Side-chain changes in a nanobody designed against Kushneria FlhE

Target, the flagellar protein FlhE from Kushneria (possibly one domain of it): MIKPRFASWLVVAAGLMGSMGGLQAATGGAIPVQVNIPDMNQKGWEYRVALSSADSAPAGSHLTELSWRYELTANGVLPEAWLCAPSECVALKMAQGSTAAFKGMPISTPLSLHFVVPGKGMLKRPVQGGVAQIFVNYQRQDP

Starting nanobody: EVQLVESGGGVVQPGGSLRLSCVASRIDLSDDNMAWYRQTPGNQRDWLATILISGSTLYADSVKGRFTVSRDNAKNTVYLQMNSLRPEDTALYYCRDFDTDYWGQGTLVTVSS

In silico complex, binder last:
Amino acid sequence: MIKPRFASWLVVAAGLMGSMGGLQAATGGAIPVQVNIPDMNQKGWEYRVALSSADSAPAGSHLTELSWRYELTANGVLPEAWLCAPSECVALKMAQGSTAAFKGMPISTPLSLHFVVPGKGMLKRPVQGGVAQIFVNYQRQDP
Amino acid sequence: EVQLVESGGGVVQPGGSLRLSCVASRIDLSDDNMAWYRQTPGNQRDWLATILISGSTLYADSVKGRFTVSRDNAKNTVYLQMNSLRPEDTALYYCRDFDTDYWGQGTLVTVSS
Repeated sequence: MIKPRFASWLVVAAGLMGSMGGLQAATGGAIPVQVNIPDMNQKGWEYRVALSSADSAPAGSHLTELSWRYELTANGVLPEAWLCAPSECVALKMAQGSTAAFKGMPISTPLSLHFVVPGKGMLKRPVQGGVAQIFVNYQRQDP
Repeated sequence: EVQLVESGGGVVQPGGSLRLSCVASRIDLSDDNMAWYRQTPGNQRDWLATILISGSTLYADSVKGRFTVSRDNAKNTVYLQMNSLRPEDTALYYCRDFDTDYWGQGTLVTVSS
């Protein structure tokens, strides 16, 4: 009598080792993409930085959430920043954050960072660029 | 002294269109980066669209494909063409000059049946 309860518990656990394709979270991932932000010395000018491809993701993957962190050193005037796909952008209110605005776009969607230093003329001391890191989250959609 | 004045707001049914204008006095907009924002009560202003000196345009995901920003330098005016309006677009709409950090007073858009 006592043996059946233990055997049933073990059989269920062994049979459900999570190899089933129904675990949607196991089909996703994140790819770090890193770029350098240039020094910026002209106010009012748009500085664009293309992100490198997230080419290690499985074919047919779609974007879910992007997270960003960028570093730059400003001397008084902070740039306005955006993260863009070809057709739409997210305004970056802080140097670190996340967005789901591009959810459902192909993993191959070209992405870019855009910066504008407010004002006119040249900065006496440029905004010193730094490293931007984007974590490109994706989900693989099975056929 | 320096003013940005929005106009063109009003009441419109869902699916309708409006064209907002932002006219500047005492400054020349032709060399300025300009943007549109909107605000609902109790919330921060949301960025919608930017038109850069180069003529390049940037759009928020919430308005892409429905809103178009443009400028007419001869009239010292920036426009926001709003199509396929939804009740969620009801807000006070502002233009902003990035380069001077001037803001207009806003124009109210109400989308309701």

The site on FlhE comprised a strand surface bearing W82, C89 and V116, the charged residues E46, R48, E80 and E88, and loops containing G44 and P118 to K120. Nanobody residues are numbered sequentially along the chain. All structures and binding changes reported here were predicted by computation, and none was observed experimentally.

The first mutant carried S56E in CDR2, where the serine had hydrogen-bonded to target R48. The modelled interaction became much weaker, with no reliable bound arrangement. Although glutamate could in principle pair with R48, it may have been too long here or been repelled by nearby target E46.

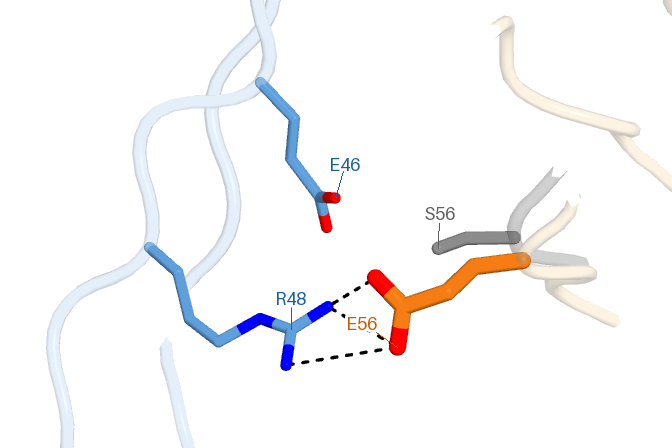
S56E beside target E46 and R48, with the old side chain in gray, the new one in orange and target residues in blue. Throughout, dashed lines are the polar contacts of just the one model drawn; only those that persist from model to model count as bonds in the text.

The second mutant combined Y59R in CDR2 with D99Y in CDR3. Y59 had shared a backbone hydrogen bond with target C89, while D99 had lain against target G119 and hydrogen-bonded to its backbone. Predicted affinity rose, and this became the best design so far. R59 kept the backbone bond, Y99 rested on target G119 and K120, and nanobody F98 gained a backbone bond to G119. The salt bridge to K120 passed from nanobody D32 to D31, and nanobody K64 lost its bridge to target E88. The CDR3 rearrangement may have helped, but neither change could be credited alone.

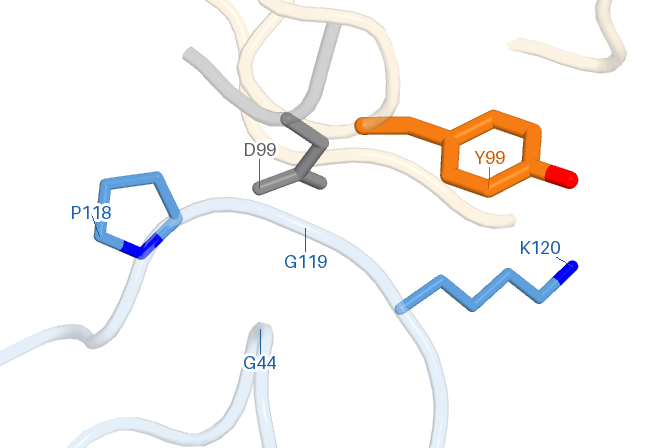
D99Y with target G44, P118, G119 and K120.

R59F and Y99Q were then applied to that design, replacing the arginine backbone-bonded to target C89 and the tyrosine resting on G119 and K120. The pair was predicted to be very harmful, and the nanobody had no dependable placement. Loss of either the arginine's charge or the tyrosine's ring could have contributed.

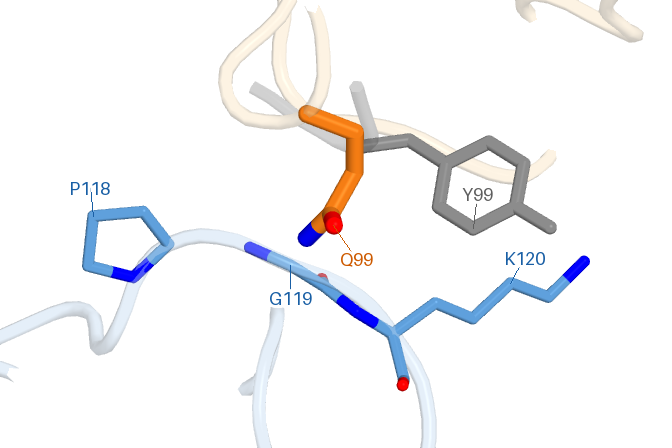
Y99Q overlaid on the earlier pose, near target P118, G119 and K120.

The next mutant altered CDR3 with R96N and Y99W. R96 had formed a salt bridge with target E80, and Y99 had contacted G119 and K120. Predicted affinity fell sharply, leaving the binding mode uncertain. A short, neutral asparagine cannot reproduce that bridge, though the bulkier tryptophan may also have interfered.

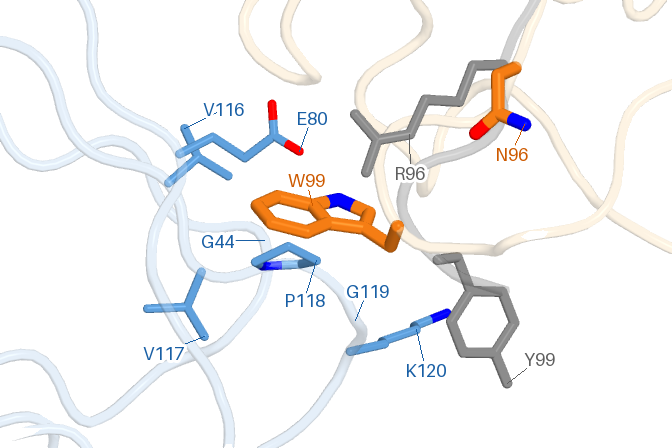
R96N and Y99W overlaid on the earlier pose, with target E80 and V116 to K120.

In CDR2, L58Q and R59Q replaced a leucine lying against target W82 and C89 and the arginine bonded to the C89 backbone. The modelled interaction weakened greatly, and no convincing complex emerged. A polar amide probably suited this hydrophobic patch poorly, but the effect of losing R59 was not separated.

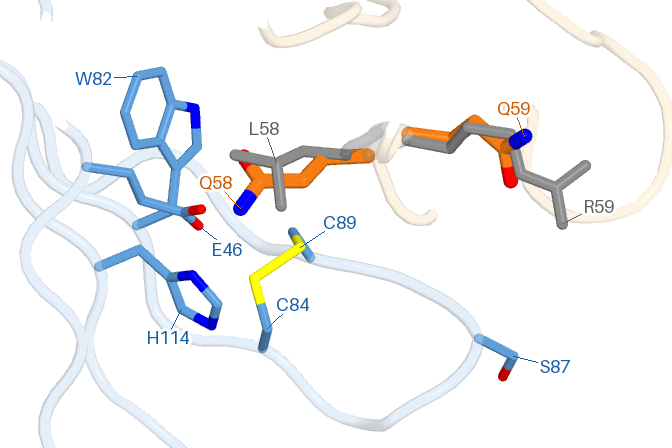
L58Q and R59Q overlaid on the earlier pose, near target W82, C84, S87 and C89.

F98S changed a CDR3 phenylalanine that had nestled against target E80, W82 and V116 while bonding to G119 through its backbone. This was predicted to be strongly harmful, with no well-defined complex. Serine presumably left the space occupied by the ring unfilled.

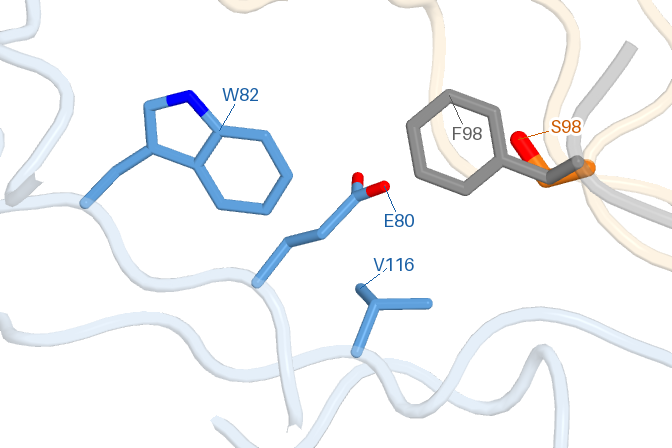
F98S with target E80, W82 and V116.

F98W placed a larger aromatic group at the same position, beside target E80, W82 and V116. Predicted affinity dropped steeply, and the model found no trustworthy fit. Together with the serine result, this suggested a space closely matched to phenylalanine.

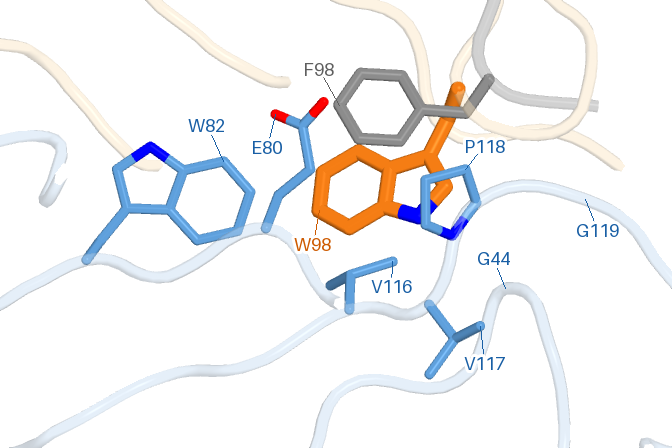
F98W overlaid on the earlier pose, among target E80, W82, V116 and P118.

Another mutant paired R59Y, which restored the starting residue beside target C89, with F98S, which removed the ring from W82 and its neighbours. The modelled interaction was far weaker and its geometry unresolved. F98S had done this alone, so little could be learned about position 59.

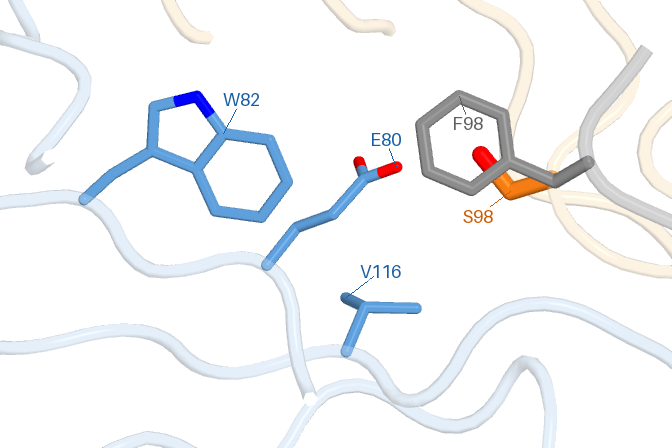
F98S from the double mutant, with target E80, W82 and V116.

L52M replaced a CDR2 leucine that had leaned on target E46. The modelled interaction grew stronger, and M52 joined R59 and Y99 in the best design so far. The methionine retained E46 and also reached target W82 and V116, while nanobody S56 gained a hydrogen bond to E46 and L58 met target H114. A longer, flexible, nonpolar chain probably filled this surface more completely.

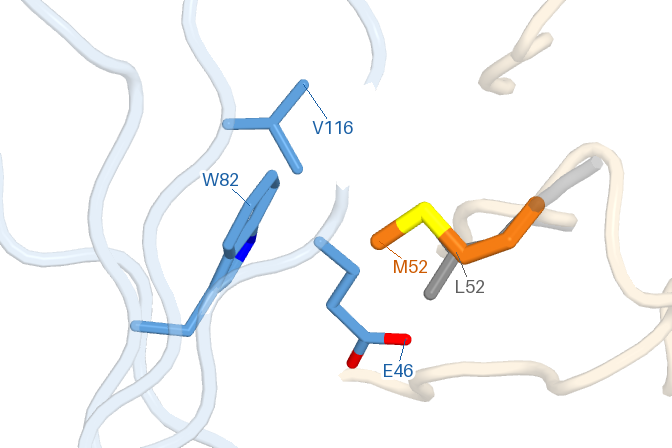
L52M with target E46, W82 and V116.

On this background, R59Y was made alone, at the position backbone-bonded to target C89. Predicted affinity fell a long way, and no stable placement was identified. The contacts did not explain this, since tyrosine had made the same bond in the starting design.

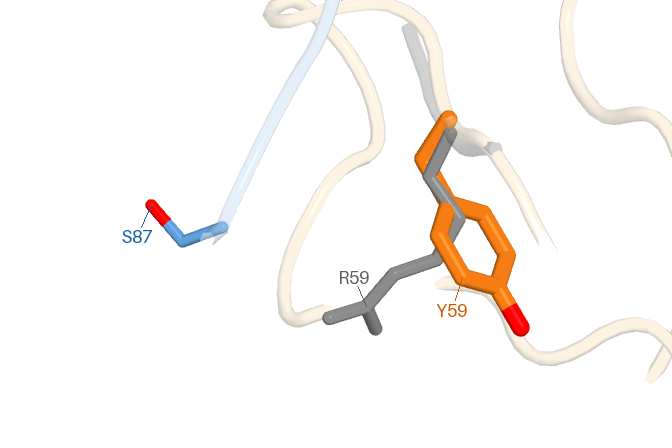
R59Y overlaid on the earlier pose, near target S87.

D31G in CDR1 was combined with F98H. D31 had held target K120 through a salt bridge and a backbone hydrogen bond, and F98 had sat against E80, W82 and V116. The combination was predicted to be severely harmful, giving no credible complex. The smaller, more polar histidine may have filled the phenylalanine's place poorly, and the lost charge pair may also have mattered.

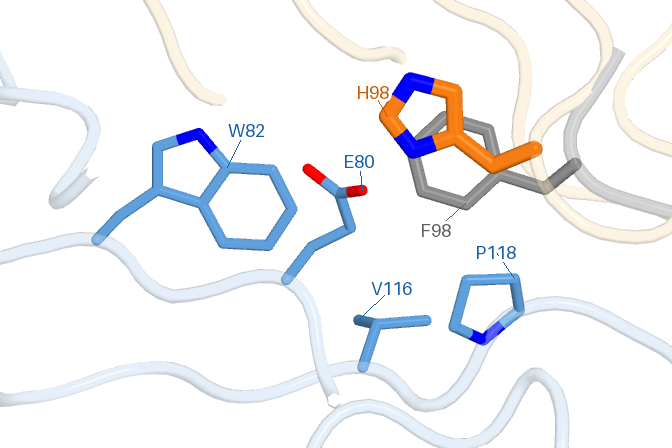
F98H overlaid on the earlier pose, with target E80, W82, V116 and P118.

The following mutant carried D32E and S56G. D32 had no persistent target contact in this background, whereas S56 had hydrogen-bonded to target E46 and R48. The modelled interaction weakened markedly, and the nanobody's position was uncertain. Removal of the serine hydroxyl was a plausible cause, although D32E could not be excluded.

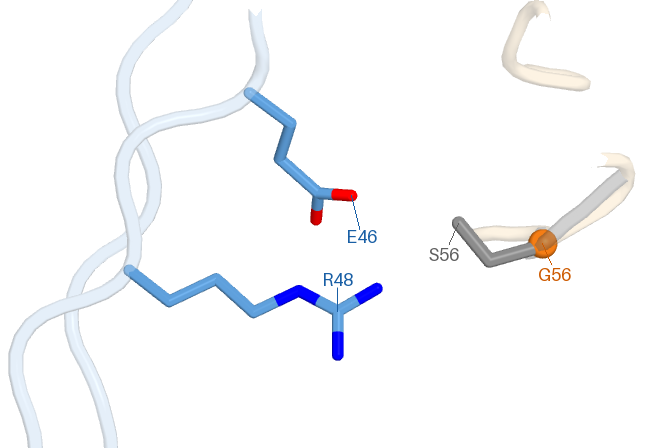
S56G overlaid on the earlier pose, beside target E46 and R48.

T50I and Y99D replaced a CDR2 threonine that had only grazed target W82 and the tyrosine lying on G119 and K120. Predicted affinity increased, making this the best design so far. I50 packed against W82, while the restored D99 hydrogen-bonded to the G119 backbone, taking over the main-chain bond from F98. Nanobody D32 regained its salt bridge to K120, F98 reached target P118, and M52 lost contact with W82. Better nonpolar coverage of W82 and renewed polar anchoring to the loop could each have contributed.

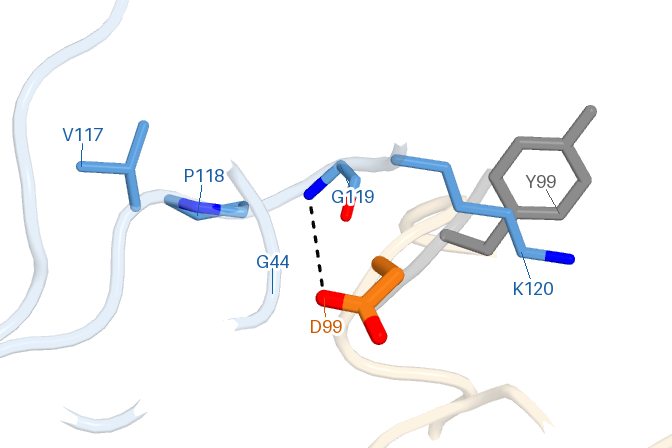
Y99D with target G44 and V117 to K120.

D31A and R59Y were introduced into that design, where D31 only brushed target K120 and R59 still bonded to C89. Predicted affinity was essentially unchanged, and the changes were not kept. A31 remained marginal, and Y59 preserved the backbone bond. Tolerance of tyrosine thus appeared to depend on context, perhaps on D99, which had also accompanied it in the starting design.

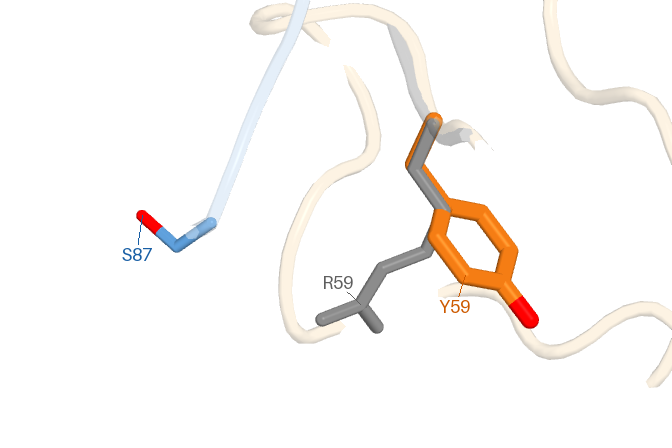
R59Y near target S87.

D32S and S54A altered the aspartate bridged to target K120 and a CDR2 serine without lasting target contact. The pair was predicted to be harmless but of no clear benefit, and was not retained. S32 hydrogen-bonded to K120 and nanobody D99 gained contact with that lysine, possibly compensating for the lost bridge. A54 made no steady contact either.

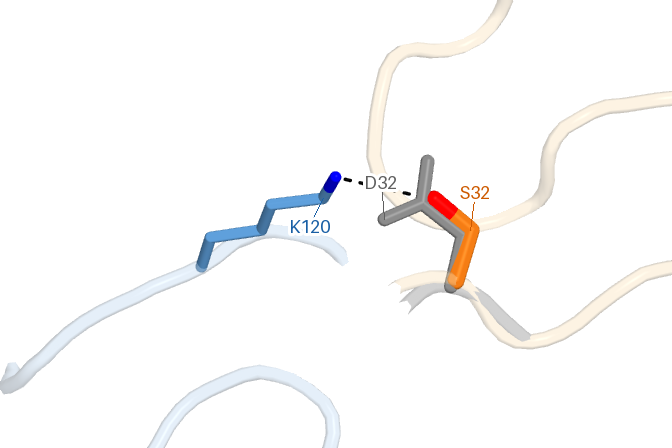
D32S with target K120.

The best design overall differed from the start by T50I, L52M and Y59R, with position 99 back at aspartate. Its interface was modelled with confidence, and its predicted affinity was far above that of the starting nanobody.

Final nanobody: EVQLVESGGGVVQPGGSLRLSCVASRIDLSDDNMAWYRQTPGNQRDWLAIIMISGSTLRADSVKGRFTVSRDNAKNTVYLQMNSLRPEDTALYYCRDFDTDYWGQGTLVTVSS

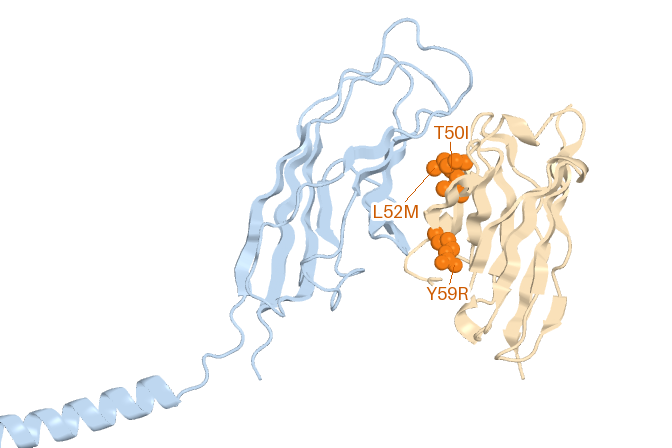
The final complex, with the target in pale blue, the nanobody in pale orange and side chains differing from the start as orange spheres.

Overall, the predictions favored nonpolar coverage of target W82 and its surroundings by nanobody I50, M52, L58 and F98, alongside framework W47, which was never varied. Position 98 called for phenylalanine, with both serine and tryptophan strongly disfavored. Around this core, the preferred designs kept a small hydroxyl at 56 for target E46 and R48, and arginine at 96 for E80. Position 59 bound target C89 through its backbone, and arginine was the safer choice across backgrounds. Aspartate at 99 suited the G119 backbone, though tyrosine was also accommodated, and a neutral hydrogen-bonding residue at 32 appeared sufficient for K120. The predictions argued against glutamate at 56 and, less firmly because they came from double mutants, against glycine at 56, glutamine at 58, asparagine at 96 and histidine at 98.